# A minibinder for a DUF4176 protein: side chains along a strand and a helix

The starting design is an 82-residue minibinder that sits against a DUF4176 domain-containing protein from Bacillota, using its fifth strand and its first helix. All structures and binding effects here are predictions, not measurements, and may be mistaken.

Target sequence: MNVLPLGSVIRLKDGEQKIMIISRVPLYNNEGTIGYFDYAGCLYPQGQNSQMTYFFNHEDIEEIYFTGYVDEMEKEFLKQYELQKDKIKYPKLKIKAD

Starting binder sequence: SEKRVIYVNGTRFDLTLERKEYSLDIYAYVEDDGLEFLFFARIFDNGDYFIMLGDYDKFSFEVMLEMKDEFVEVVERIKAEL

Predicted structure:
Amino acid sequence: MNVLPLGSVIRLKDGEQKIMIISRVPLYNNEGTIGYFDYAGCLYPQGQNSQMTYFFNHEDIEEIYFTGYVDEMEKEFLKQYELQKDKIKYPKLKIKAD
Amino acid sequence: SEKRVIYVNGTRFDLTLERKEYSLDIYAYVEDDGLEFLFFARIFDNGDYFIMLGDYDKFSFEVMLEMKDEFVEVVERIKAEL
Repeated sequence: MNVLPLGSVIRLKDGEQKIMIISRVPLYNNEGTIGYFDYAGCLYPQGQNSQMTYFFNHEDIEEIYFTGYVDEMEKEFLKQYELQKDKIKYPKLKIKAD
Repeated sequence: SEKRVIYVNGTRFDLTLERKEYSLDIYAYVEDDGLEFLFFARIFDNGDYFIMLGDYDKFSFEVMLEMKDEFVEVVERIKAEL
């Protein structure tokens, strides 16, 4: 899987709203079960000020409108993520199906 | 708002706890070398929460994973006070 850079703009399979990726590997606790998602995002173009935060995985993406900026620091993040993602001791969560 | 100081893996974090209408928001700052980055957590009134962690290039990815684990412990302790 190619983890998307920060600033990427996407749409989810069951949604119409554009979402901008602002965090990778966020943790989420739902009813006492702690896990992680691939991404957290905010509404595009409203930004983080909307107070809406979306949690989702790469497989939940229907369309990628924009792929964010990739510099050498981003390449190093992706390399280390791929090498060490199996050390994440929390389960990967899934979006509940409607 | 409430302020706290914690140490995570030998690094000092300054926490600001901010009560919102339906949540308690926690901002964590690292000011040790004049750089700031944000760990953010939101504890909803129903007890659910999330944690968004910024990347900080002064730590290895393994250290960042350990910090995530320790920050979960911090959030759980704060949640238990509610």

On the strand, binder Y49 and I51 form backbone hydrogen bonds with target N29 and L27, while binder F50 and M52 rest on the target's strands. On the helix, binder F61 meets target F77, Q80, Y81 and Q84, and later turns reach the target loop from I88 to Y90. Each mutant is made from, and compared with, the best design so far, called the working design.

## The pairing strand and the helix beside it

What happens with Y to T at position 49, on the binder's strand?

The mutant ranks far lower. T49 keeps the backbone hydrogen bond to target N29 but loses the ring's packing against target N29 and I34, and binder V72 also leaves I34. New hydrogen bonds elsewhere do not compensate, which suggests that this position needs a broad side chain as well as a paired backbone.

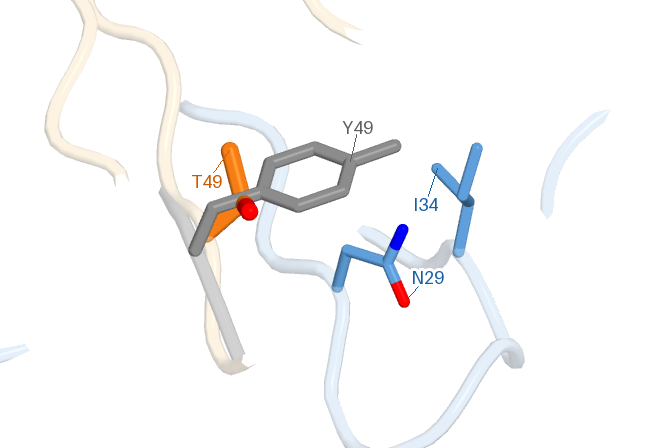
Y to T at position 49, with the old side chain in gray, the new one in orange and target N29 and I34 in blue. Only one of the repeated predictions is pictured each time, with dashes for its possible hydrogen bonds; a bond that most other predictions lack is treated as absent in the text.

How does F to R at position 61, in the helix, fare?

It is expected to reduce affinity. Where phenylalanine lies against target F77, Q80, Y81 and Q84, arginine retains only Q84, and binder D69 loses its packing with target K89 and Y90. A flexible, charged side chain is probably a poor match for this partly aromatic patch.

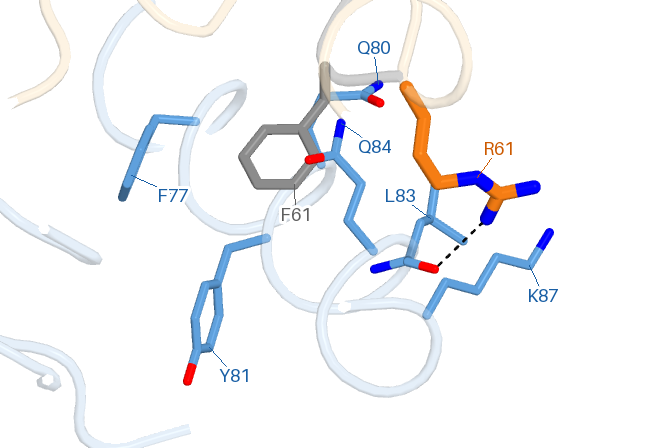
F to R at position 61, near target F77, Q80, Y81 and Q84.

What about I to Y at position 51 together with F to L at position 61?

This mutant is far inferior by the score. Y51 preserves the backbone bond and packing with target L27. L61 still meets target F77, Q80 and Y81 but misses Q84, and binder V72 parts from target I34. These modest changes do not fully explain the drop, and neither replacement can be singled out.

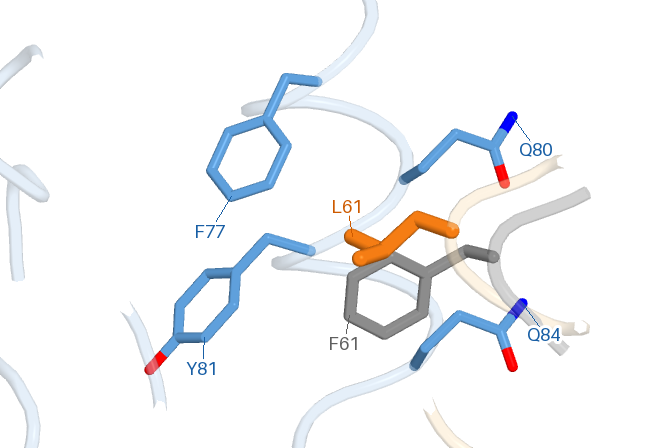
F to L at position 61, with target F77, Q80, Y81 and Q84.

What does F to D at position 50, in mid-strand, do?

It is predicted to be damaging. Aspartate stays against target Y28 and F55 but loses T53, which instead forms a hydrogen bond with binder R42. Binder M52 also loses target I22 and A40. A carboxylate is costly to remove from water, a likely drawback beside these aromatic rings.

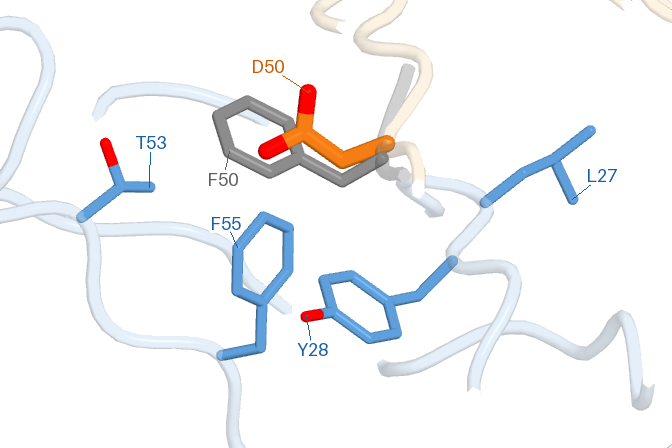
F to D at position 50, among target L27, Y28, T53 and F55.

And F to K at position 61?

A large reduction in affinity is expected. Lysine reaches target Q80 and Q84 but neither F77 nor Y81. Arginine gives up the same rings, so contact with them looks like an important part of what phenylalanine supplies.

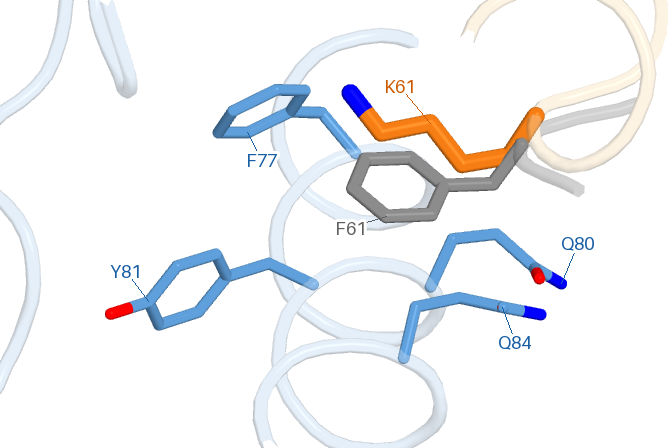
F to K at position 61, facing target F77, Q80, Y81 and Q84.

## The strand and the rim of the interface

What comes of D to N at position 48 with M to F at position 64?

The mutant ranks higher and becomes the working design. On the strand, N48 keeps the hydrogen bond to the backbone of target E31 and adds one to N30. Helix position 64 has no steady target contact before or after, and binder D69 loses its salt bridge to target K89. Removing a negative charge near target E31 may help, but the two replacements are not tested apart.

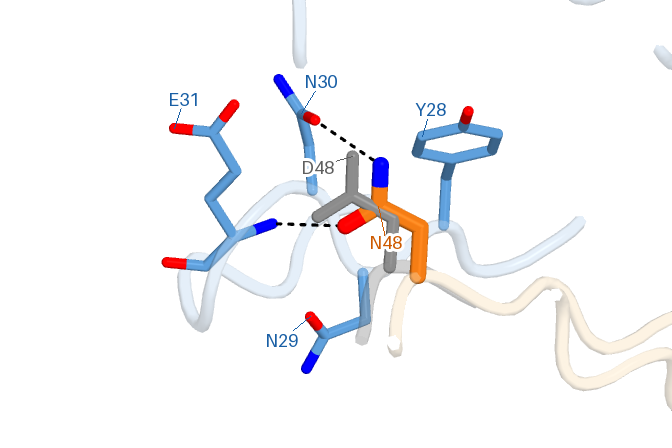
D to N at position 48, beside target Y28, N29, N30 and E31.

How do S to E at position 23 and N to H at position 48 compare?

They are predicted to be tolerated, with no real gain, and are not kept. Binder E23, on the third strand, only grazes target Q51. H48 leans on target E31 and loses asparagine's hydrogen bonds, which suggests that those bonds are not essential.

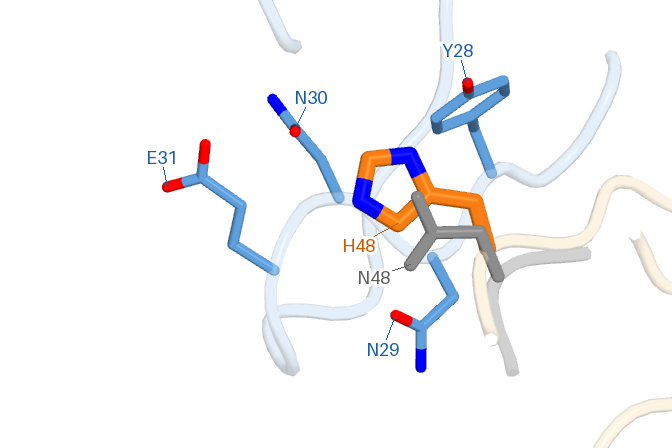
N to H at position 48, with target Y28, N29, N30 and E31.

What follows from I to N at position 51 and Y to Q at position 56?

The pair is predicted to be severely damaging. N51 still pairs with and touches target L27, and Q56, in a loop, now brushes target M73. Binder L65 loses target I88, although the salt bridge to target K89 returns. A polar amide may be a poorer partner for leucine than isoleucine is, but the contacts leave the cause open.

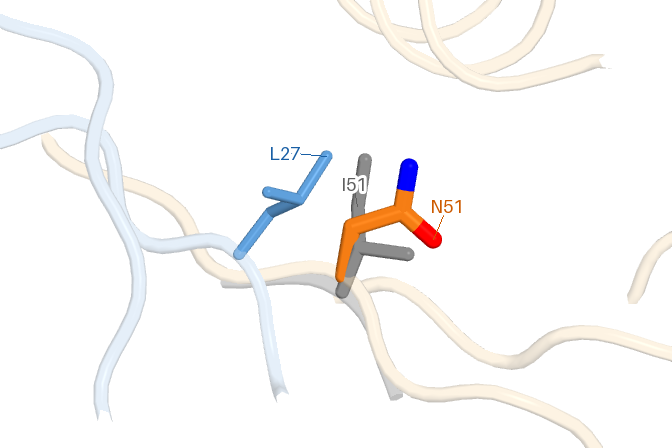
I to N at position 51, next to target L27.

Does E to D at position 62, in the helix, change anything?

The ranking is about the same, and the working design stays. Either acid makes only glancing contact with target Q84, so side-chain length seems to matter little here. Binder D69 regains its salt bridge to target K89 without evident benefit.

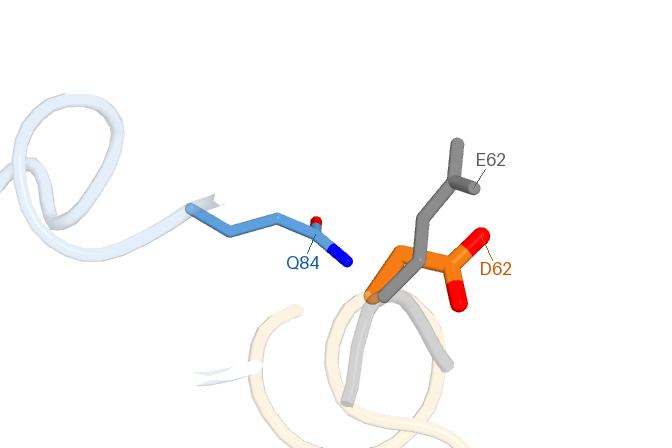
E to D at position 62, near target Q84.

What is the effect of Y to K at position 49 with D to N at position 57?

The mutant ranks far lower. Beforehand, Y49 pairs with and rests against target N29, while D57, in a loop, skims target M73. Afterwards the binder cannot be placed reliably on the target, so there are no new contacts to interpret.

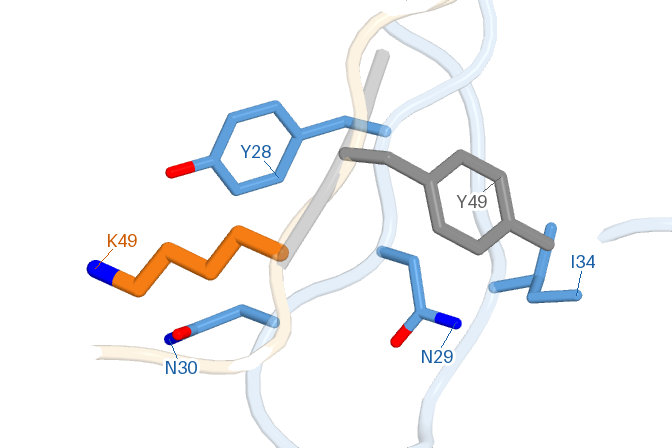
Y to K at position 49, with target Y28, N29, N30 and I34.

What does D to N at position 57 do alone?

It is predicted to be tolerated, leaving the ranking about level, and is not adopted. Asparagine skims target M73 just as aspartate does. This points to lysine at position 49 as the main liability in the previous mutant, consistent with the cost of trading the ring for threonine.

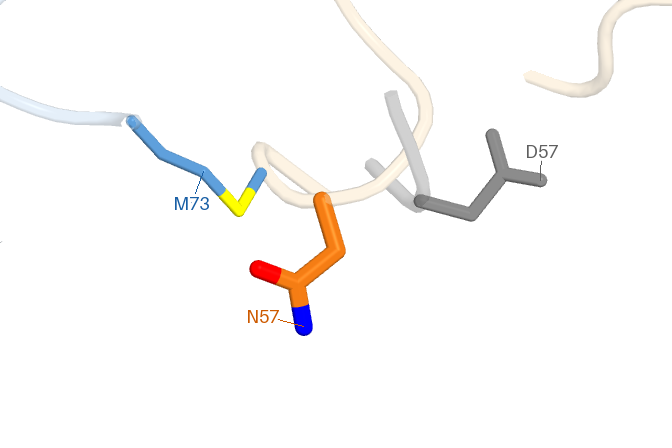
D to N at position 57, beside target M73.

## The helix face

How does K to Q at position 68 turn out?

It is expected to enhance affinity and joins the working design. Lysine here has only slight contact with target L27, whereas glutamine forms hydrogen bonds to the backbone of target K87 and K89 and lies against I88 and K89. An amide can both donate and accept hydrogen bonds, which plausibly suits this stretch of backbone. Binder D69 also recovers its salt bridge, and binder Y56 and D57 settle against target L6 and M73.

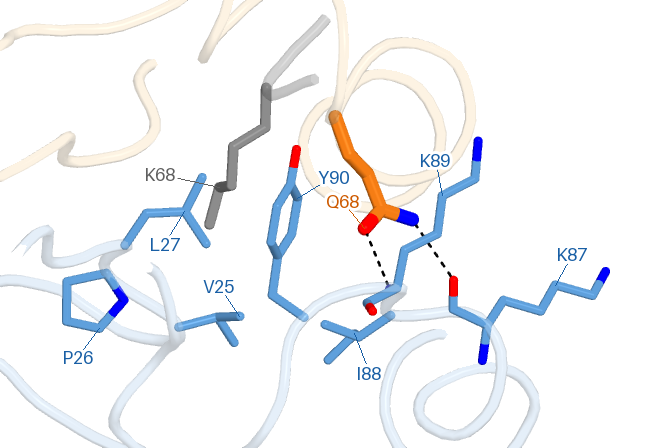
K to Q at position 68, with target L27, K87, I88, K89 and Y90.

What about F to S at position 61 plus V to N at position 72?

This mutant is far inferior by the score. Serine gives up target V25, F77 and Y81 and scarcely reaches Q80 and Q84. Position 72 shifts from target Y90 to L27, and binder Q68 trades its backbone bond with target K87 for one with V25. Loss of the ring is a likely contributor, though the other replacement may share the blame.

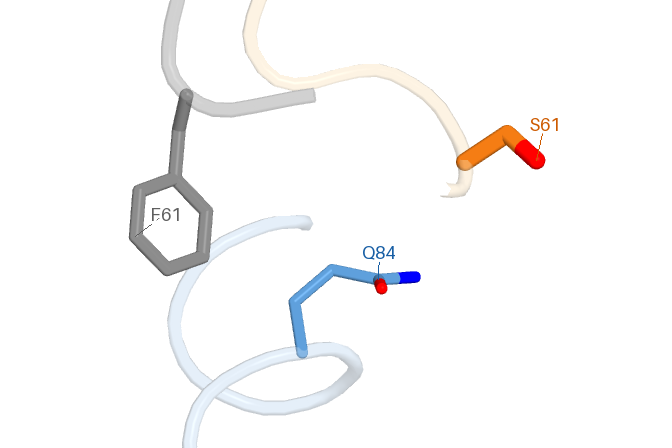
F to S at position 61 near target Q84, with the old binder laid onto the new pose.

Where do A to G at position 28 and K to N at position 58 leave the design?

It ranks about the same, so neither is carried forward. Binder position 28, on the third strand, has no steady target contact in either form. N58 loses lysine's contact with target E76, while binder F61 gains target K85 and binder V72 gains target I34. The E76 contact appears dispensable, or else is offset by these gains.

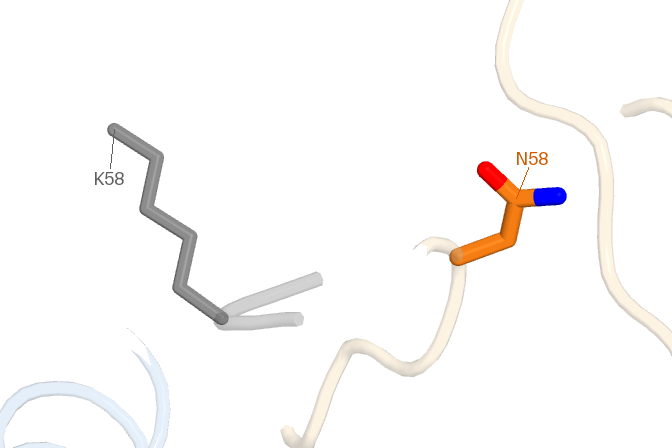
K to N at position 58, with the old binder laid onto the new pose and no target residue close enough to draw.

How does K to R at position 58 fare alongside F to L at position 61?

The mutant ranks lower. R58 loses target E76, and L61 keeps target F77, Q80 and Y81 but not V25 or Q84. Since the previous mutant loses E76 without penalty, the smaller side chain at position 61 is the likelier cause, although leucine is never tested alone.

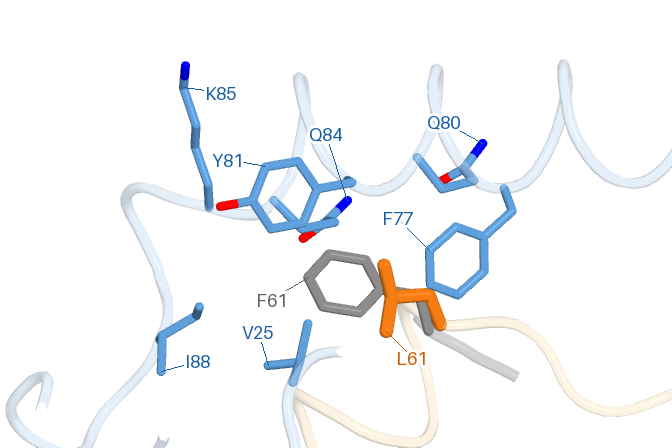
F to L at position 61, among target V25, F77, Q80, Y81 and Q84.

## The aromatic contacts and the neighbouring loops

What results from S to A at position 23 with Y to W at position 49?

The combination is predicted to be advantageous, and both replacements enter the working design. Binder position 23 makes no steady target contact either way. W49 keeps tyrosine's backbone bond and packing with target N29 and extends to L27 and I34, while binder E76 loses a hydrogen bond to target N29. The larger ring covering more nonpolar surface is a plausible explanation, though an indirect effect of alanine cannot be excluded.

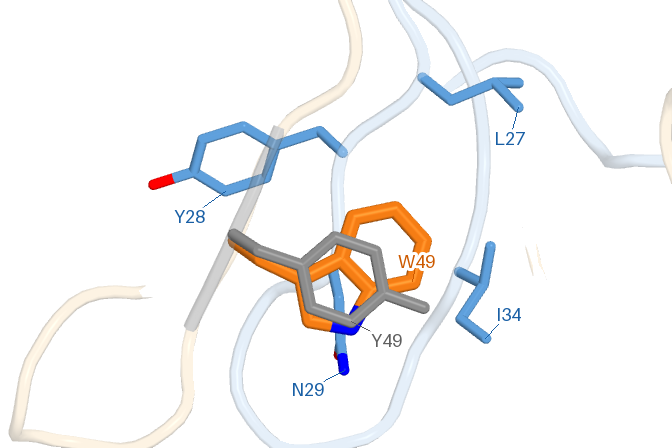
Y to W at position 49, with target L27, Y28, N29 and I34.

What happens with F to L at position 50 and M to L at position 52?

Affinity is expected to fall. L50 holds target F55 but loses Y28. L52 keeps target S23 and gains F55, but no longer reaches I22 or A40. Both strand positions remain hydrophobic, so shape and reach probably matter, though the share of each replacement is unknown.

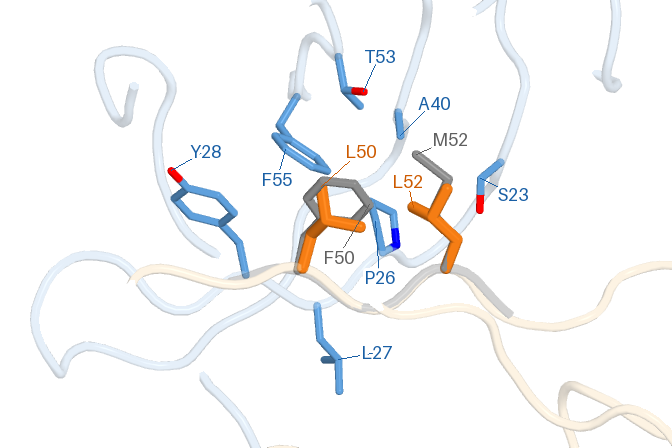
F to L at position 50 and M to L at position 52, with target S23, Y28, A40 and F55.

And F to Y at position 61?

It is predicted to be tolerated but brings no clear gain, so phenylalanine stays. Tyrosine retains target F77, Q80 and Y81 while losing V25, Q84 and I88. Leucine touches the same residues in mutants that rank lower, hinting that the aromatic ring itself matters in a way the contacts alone do not show.

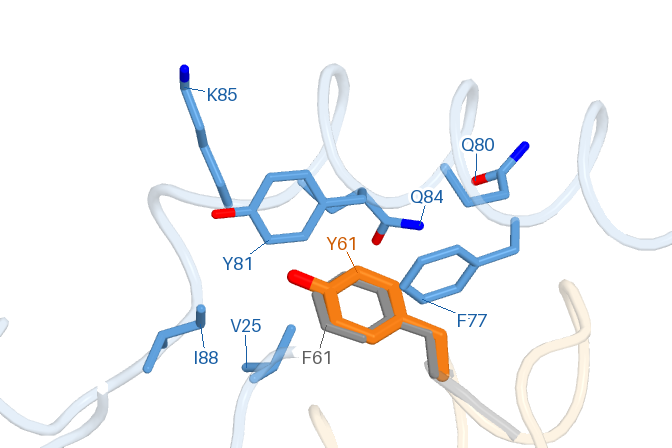
F to Y at position 61, among target V25, F77, Q80, Y81, Q84 and I88.

What do K to D at position 58 and Q to R at position 68 do together?

The mutant is inferior by the score. D58 loses contact with target E76, which carries the same charge. R68 leaves target K87 through Y90 to bond with the backbone of V25 and rest on L27, and binder D69 loses its salt bridge to target K89 and hydrogen bond to Y90. A looser hold on that loop may explain the result, but the aspartate could also contribute.

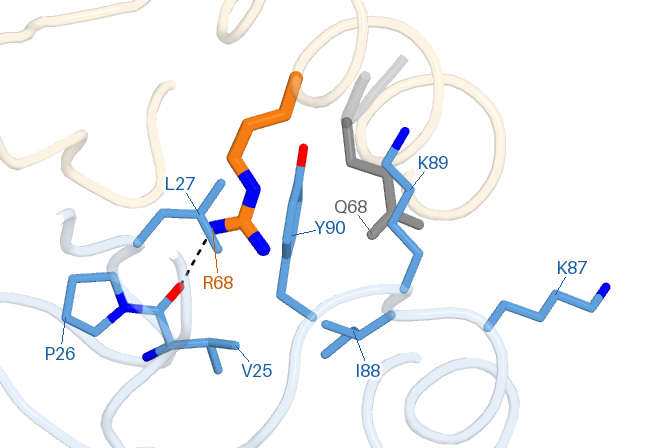
Q to R at position 68, with target V25, L27, K87, I88, K89 and Y90.

## The whole interface

The best design overall ranks far higher than the start, and its interface is predicted with confidence. It carries S to A at position 23, D to N at position 48, Y to W at position 49, M to F at position 64 and K to Q at position 68. In this complex, binder F64, at first without a steady partner, lies against target V25 and L27.

Final binder sequence: SEKRVIYVNGTRFDLTLERKEYALDIYAYVEDDGLEFLFFARIFDNGNWFIMLGDYDKFSFEVFLEMQDEFVEVVERIKAEL

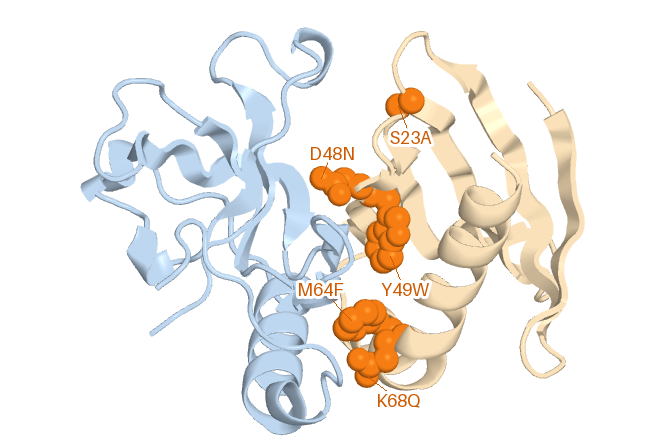
The final complex, with the target in pale blue, the binder in pale orange and the side chains that differ from the start as orange spheres.

What does this target want from a binder?

The predictions favor a strand that pairs with the backbone of target L27 and N29 and covers the surrounding surface with large nonpolar side chains. That means an aromatic residue at position 49, with tryptophan in the best design, followed by F50, I51 and M52. A neutral polar residue appears to suit position 48.

On the helix, they favor phenylalanine or tyrosine at position 61, against target F77 and Y81, and glutamine at position 68, bonded to the backbone of target K87 and K89. Binder positions 23, 57, 58 and 62 accept at least some variation.

The changes to avoid, by these predictions, are a small or charged residue at position 49, an acid at position 50 and a positive charge at position 61. Mutants with leucine or serine at 61, tyrosine or asparagine at 51, leucines at 50 and 52, or arginine at 68 also rank lower, though that evidence comes only from paired replacements.